A helix-borne phenylalanine, with leucines and an isoleucine on neighbouring turns, marks the binding site on this target, the specificity subunit S of a bacterial type I restriction-modification system. All structures and binding outcomes here are predictions, with no experimental measurements behind them.

Target sequence: MAQHSFLQNLLQGQAVEWRALGEVCELKRGQTITAKTKKDGNIPVISGGQQPAYYNAEFNREGETITVAGSGAYAGHLLFWNEPIYVSDAFSVKPDLNILNTKYVFHFLLNNQNWIYNLKKGSGVPHVYPKDLAKLQIPIPPLSVQSQIVQILDTFTELTDQLTTELSMRQKQYQYYQDLLLTFDEKISGGE

Starting minibinder, 63 residues: MTREEELIEEIVRAYSTPERREEMRRKVEKFVDLARKAAGEEAAKEFIIEKLEILKKLIEALQ

The two are predicted to dock like this:
Amino acid sequence: MAQHSFLQNLLQGQAVEWRALGEVCELKRGQTITAKTKKDGNIPVISGGQQPAYYNAEFNREGETITVAGSGAYAGHLLFWNEPIYVSDAFSVKPDLNILNTKYVFHFLLNNQNWIYNLKKGSGVPHVYPKDLAKLQIPIPPLSVQSQIVQILDTFTELTDQLTTELSMRQKQYQYYQDLLLTFDEKISGGE
Amino acid sequence: MTREEELIEEIVRAYSTPERREEMRRKVEKFVDLARKAAGEEAAKEFIIEKLEILKKLIEALQ
Repeated sequence: MAQHSFLQNLLQGQAVEWRALGEVCELKRGQTITAKTKKDGNIPVISGGQQPAYYNAEFNREGETITVAGSGAYAGHLLFWNEPIYVSDAFSVKPDLNILNTKYVFHFLLNNQNWIYNLKKGSGVPHVYPKDLAKLQIPIPPLSVQSQIVQILDTFTELTDQLTTELSMRQKQYQYYQDLLLTFDEKISGGE
Repeated sequence: MTREEELIEEIVRAYSTPERREEMRRKVEKFVDLARKAAGEEAAKEFIIEKLEILKKLIEALQ
């Protein structure tokens, strides 16, 4: 809502074209790793979870890559990569770089993360399919405006990452002192 | 005090040391400045407040 209005304000005096994501991006399914082809390594393997399933020796995507989890409770989950990865039970979104900045697309998709989760289908394990995401309309401002948007939103992401990290550190610190106090209490009660 | 200023103070207040408070204030103000420069002060106002409200909700989760 406000992000959409913000974009419209950045485009002052100009119409912005809207295109289906599938018209301006390649949405490409991953490949299953078999027991014969699995080799331990440092390449993240991207599947249906919110983080890499494991690490492999080979990659099938490189450079800036958006991944969308393909199945499971988190089907539709978005990740951004700027390193070699192996896409398995997921699919990648690769924009036409003459038209769209990859991080701009990633931020746009993140703003729609809940809608993407709601694409889940299936009577058993839920799935999100490339063909359904391909229908999502994306606004295409000039590449220079896309870069400005990316700079602003990356700065905001740094803020949220710092806050989330602080929460995790405070929780770990609290647990440590609580355990320490329980140990002292046992010594005092039992021996003293 | 403006709504923006209130939100910035609430976010910064979550930190326990002056050094961390100053660092967080600087980063929040950098974000605000970038948005204003990109879209102008009036046009960026509602966007800035929306994003600062998200940071406030994260702060509430810390408490």

That phenylalanine is target F156, in a hydrophobic stripe with I152, L159, L163 and L167. Target F6 lies nearby on another helix, and Q162 and E166 provide a polar edge. The binder covers this surface mainly with helices 2 and 3. Each round makes substitutions in the binder that is the running best, initially the starting design.

## Round 1

With F to Q at position 31, E to G at position 50 and L to I at position 62, the predicted interaction with the target suffers greatly. Beforehand, binder F31 rests on target I152, F156 and L159, binder E50 on target A2, and binder L62 on target L167. The variant cannot be placed reliably. A polar amide on the stripe and a helix-weakening glycine are both plausible causes.

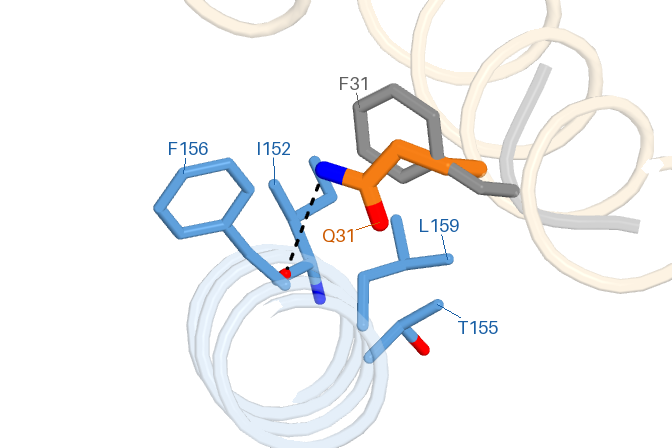
F to Q at position 31, with the old side chain gray, the new one orange, and target I152, T155, F156 and L159 blue. Dashes in these pictures mark polar contacts in a single prediction; the text goes by what most predictions agree on, which may be fewer bonds.

## Round 2

For R to K at position 20, F to L at position 31 and L to F at position 55, the prediction is that binding is down. Binder K20 keeps the salt bridge to target E166, while binder L31 trades target L159 for T155. Binder F55 meets the same target residues as the leucine (F156, L159, T160 and L163), where a rigid ring may fit less well. Binder K27 also loses its hydrogen bond to target Q162.

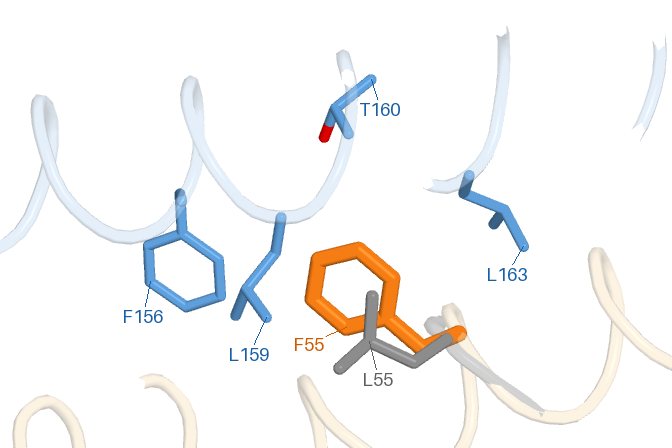
L to F at position 55, with target F156, L159, T160 and L163.

## Round 3

E to S at position 50, K to N at position 51 and L to M at position 62 leave the binder's modelled hold looser than that of the running best. Binder S50 no longer reaches target A2, while binder N51 and M62 retain target F156 and L167, respectively. Serine and asparagine favor helices less than the residues they replace, which may destabilize helix 3.

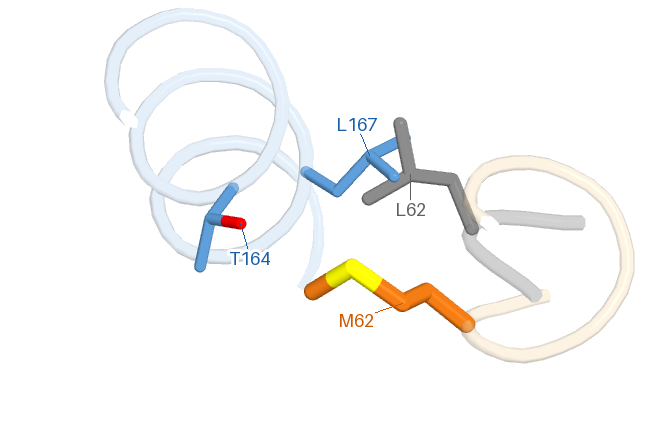
L to M at position 62, with the old binder laid onto the new pose beside target T164 and L167.

## Round 4

With F to L at position 31, I to F at position 48 and I to L at position 49 included, the binder is expected to fall far short of the running best. No dependable pose emerges. Neither original isoleucine has a steady target contact, so disturbed packing within the binder is one possible explanation.

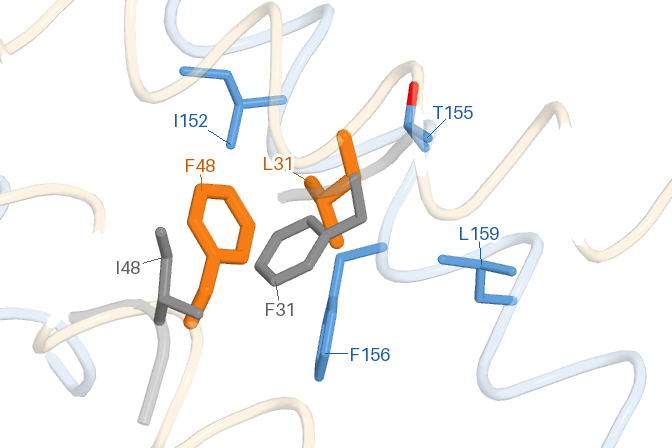
F to L at position 31 and I to F at position 48, with target I152, T155, F156 and L159.

## Round 5

For this binder, R to S at position 13, A to L at position 35 and Q to R at position 63 help predicted binding. Binder A35 touches only target F6, whereas L35 also reaches target I152, plausibly filling a hydrophobic gap between them. Binder positions 13 and 63 make no lasting target contact before or after. Elsewhere, binder Y15 gains a hydrogen bond to the backbone of target Q162. All three substitutions carry forward.

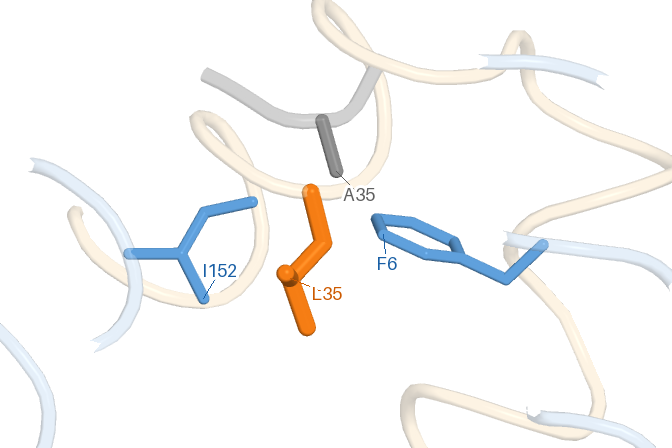
A to L at position 35, with target F6 and I152.

## Round 6

The variant with Y to Q at position 15, L to N at position 34 and F to Y at position 47 has lower computed affinity than the running best. Binder Q15 hydrogen-bonds to target Q162 but gives up target L163 and E166. Binder N34 adds a hydrogen bond to the backbone of target Q151, and binder Y47 keeps target A2, Q3 and F6. The new bonds may not repay the cost of taking polar groups out of water.

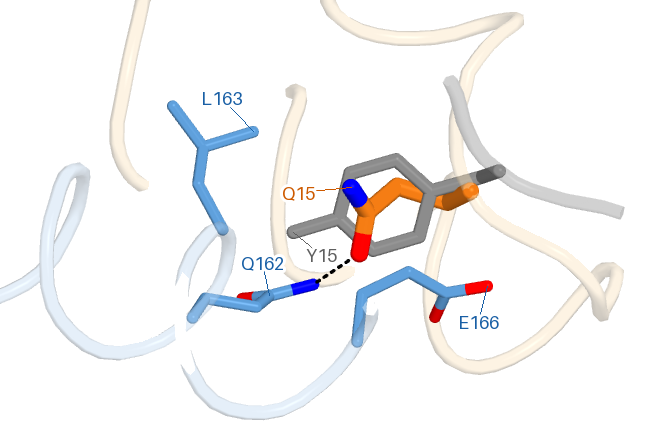
Y to Q at position 15, with target Q162, L163 and E166.

## Round 7

The modelled interaction suffers under Y to Q at position 15, A to G at position 39 and K to F at position 51. Binder Q15 again contacts only target Q162, and binder F51 sits on target F156 as the lysine does. Binder G39 exchanges packing against target F6 for a backbone hydrogen bond to target N9. Removing the alanine methyl may both uncover that ring and loosen helix 2.

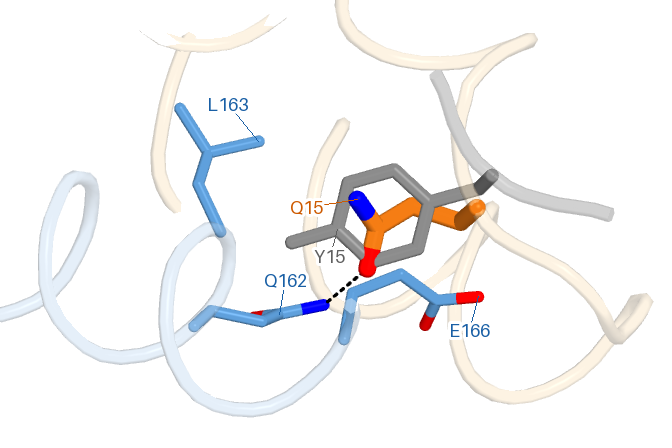
Y to Q at position 15, beside target Q162, L163 and E166.

## Round 8

The call for A to E at position 39, E to L at position 46 and R to M at position 63 is that predicted binding is sharply down. The variant has no trustworthy pose. Of the replaced binder residues, only A39 lies squarely against the target, at F6. A carboxylate beside that nonpolar ring is a reasonable suspect.

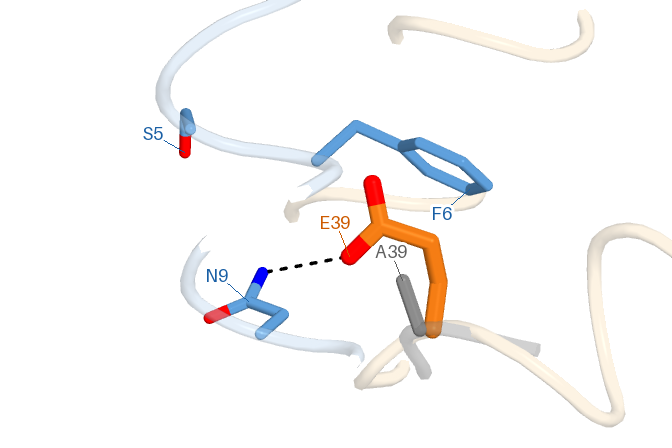
A to E at position 39, with target S5, F6 and N9.

## Round 9

A to F at position 39, L to Y at position 58 and I to F at position 59 leave the predicted hold on the target much looser. In the running best, these binder positions meet target F6, T160, L163 and L167. The aromatic replacements may be too bulky for the helices to lie together, although the pose is too uncertain to show this.

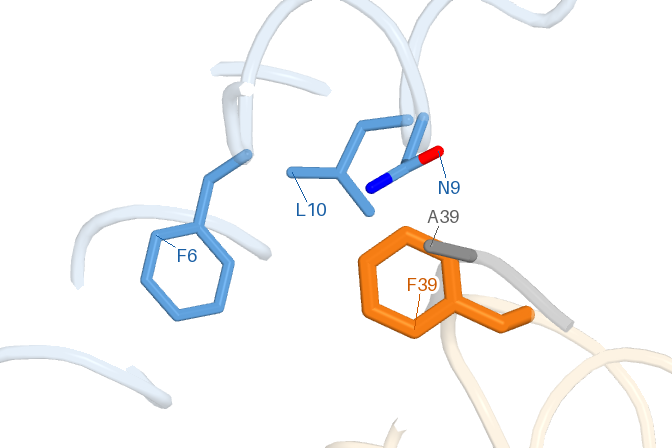
A to F at position 39, with target F6, N9 and L10.

## Round 10

Carrying A to M at position 44, K to M at position 51 and L to Q at position 62, the binder is expected to underperform the running best by a wide margin. The pose shifts. Binder M44 loses target F6, binder Q62 leaves target T164 and L167 for M169, and binder M51 adds target Q173 and Y177. Extra bulk at position 44 and polarity at position 62 may each dislodge the binder.

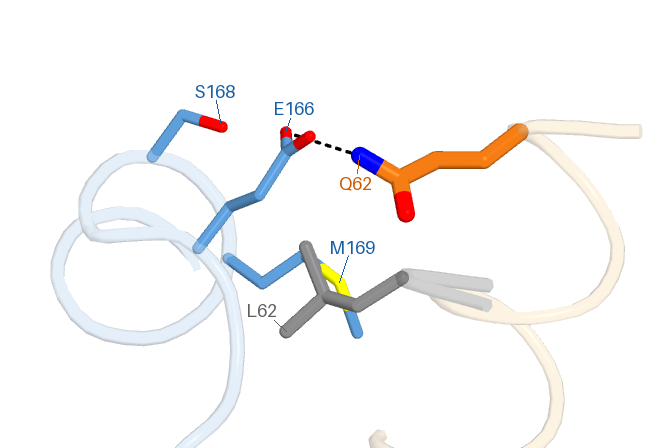
L to Q at position 62, with the old binder laid onto the new pose beside target E166, S168 and M169.

## Round 11

Y to A at position 15, V to M at position 28 and L to M at position 58 together help modelled binding. Binder V28 only grazes target L159, whereas the longer M28 settles against it, a plausible source of the gain. Binder M58 keeps target T160 and L163. Binder A15 retains only target E166, so the tyrosine ring and its hydrogen bond appear dispensable here. This variant becomes the running best.

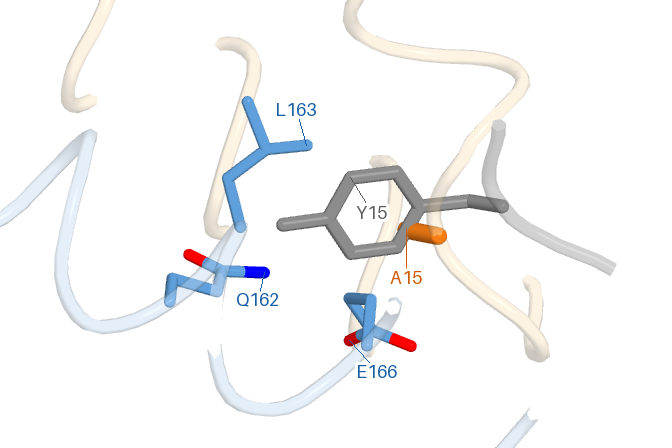
Y to A at position 15, with target Q162, L163 and E166.

## Round 12

With R to S at position 20, F to L at position 31 and K to F at position 51, computed affinity is lower than for the running best. Binder S20 replaces the salt bridge and packing at target E166 with a hydrogen bond, and the lost charge pairing may be costly. Target F156 loses contact with binder position 31, while binder F51 meets it more fully than the lysine does.

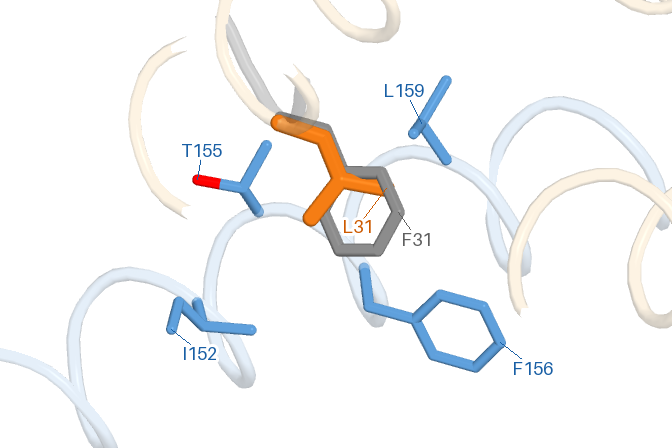
F to L at position 31, with target I152, T155, F156 and L159.

## Round 13

After M to L at position 24, A to M at position 38 and A to I at position 44, the predicted interaction suffers severely. Binder L24 keeps target Q162 and L163, binder M38 lies against target Q148, Q151 and I152, and binder I44 stays on target F6. However, binder L34 loses target I152 and binder A43 loses target N9. Enlarging the alanines may wedge the surfaces apart, though these modest contact changes hardly explain so large a drop.

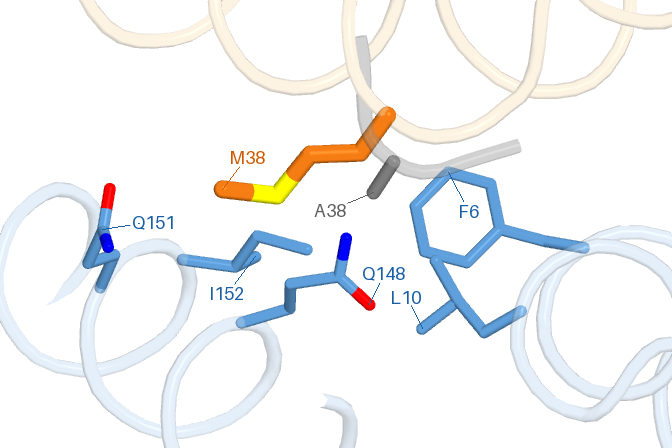
A to M at position 38, with target F6, L10, Q148, Q151 and I152.

## Round 14

For F to L at position 31, L to M at position 35 and L to A at position 62, predicted binding is up. Binder L31 covers target I152, T155, F156 and L159, binder M35 bridges target F6 and I152, and binder A62 touches target L167. These partners are unchanged, so the contacts do not explain the gain. All three substitutions are kept.

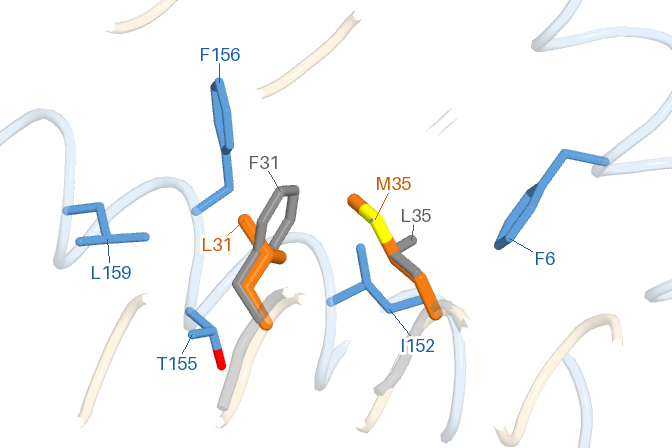
F to L at position 31 and L to M at position 35, with target F6, I152, T155, F156 and L159.

## Round 15

M to V at position 28, A to E at position 39 and L to F at position 55 leave the computed hold looser than that of the running best. Binder V28 still meets target L159, and binder F55 adds target T160. Binder E39 leaves target F6 and merely brushes N9 and L10, while binder A43 and A44 lose target N9 and F6, respectively. This again suggests that glutamate fits poorly here.

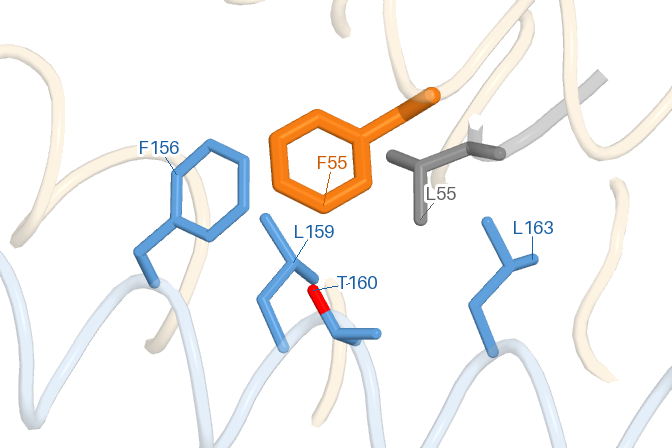
L to F at position 55, beside target F156, L159, T160 and L163.

## Round 16

The variant with L to Q at position 34, A to E at position 44 and E to K at position 50 has far lower predicted affinity than the running best. Binder Q34 trades packing against target I152 for a hydrogen bond to T155. Binder E44 scarcely reaches target F6, and binder K50 has no stable partner on the target. Polar and charged groups facing hydrophobic surface probably contribute to the loss.

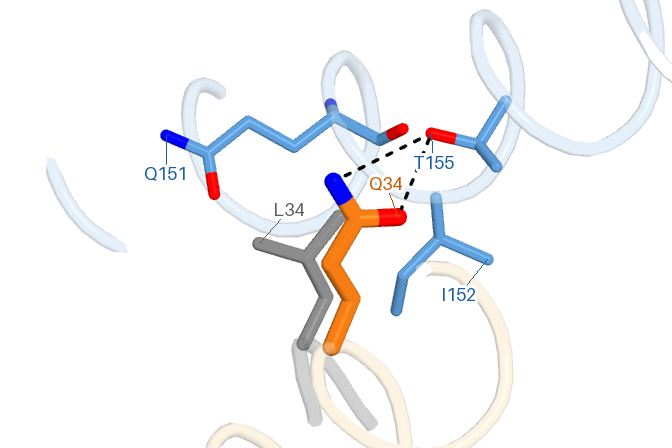
L to Q at position 34, with target Q151, I152 and T155.

## The final design and what the target favors

The overall best is the round 14 design, predicted to bind far better than the start. It differs from the start in carrying S13, A15, M28, L31, M35, M58, A62 and R63.

Final sequence: MTREEELIEEIVSAASTPERREEMRRKMEKLVDLMRKAAGEEAAKEFIIEKLEILKKMIEAAR

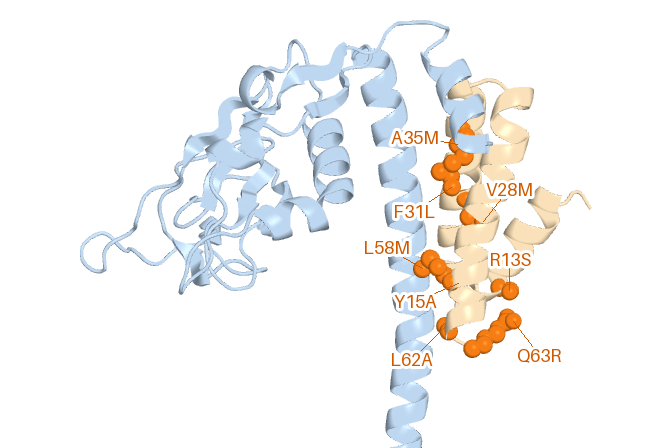
The final complex, with the target pale blue, the binder pale orange and side chains that differ from the start as orange spheres.

Because substitutions always come in groups, preferences at single positions are inferences. The predictions favor aliphatic side chains along the target stripe from I152 to L167, supplied by binder M28, L31, L34, L55, M58 and I59, with alanine sufficient at position 62. Leucine or methionine at binder position 35 links target I152 to F6. Leucine at binder position 31 appears in both losing and winning variants, so it is compatible without clearly surpassing phenylalanine.

Around target F6, the predictions favor keeping alanine at binder positions 39 and 44, alongside binder F47; every variant replacing either alanine fares worse. At the polar edge, they favor keeping binder R20 paired with target E166, while binder K27 hydrogen-bonds to target Q162. They weigh against polar amides at binder positions 31, 34 and 62, new aromatic rings along helix 3, and residues that weaken the helices. Overall, the favored binder offers close nonpolar packing along the stripe, small side chains beside target F6, and polar pairing at the edge.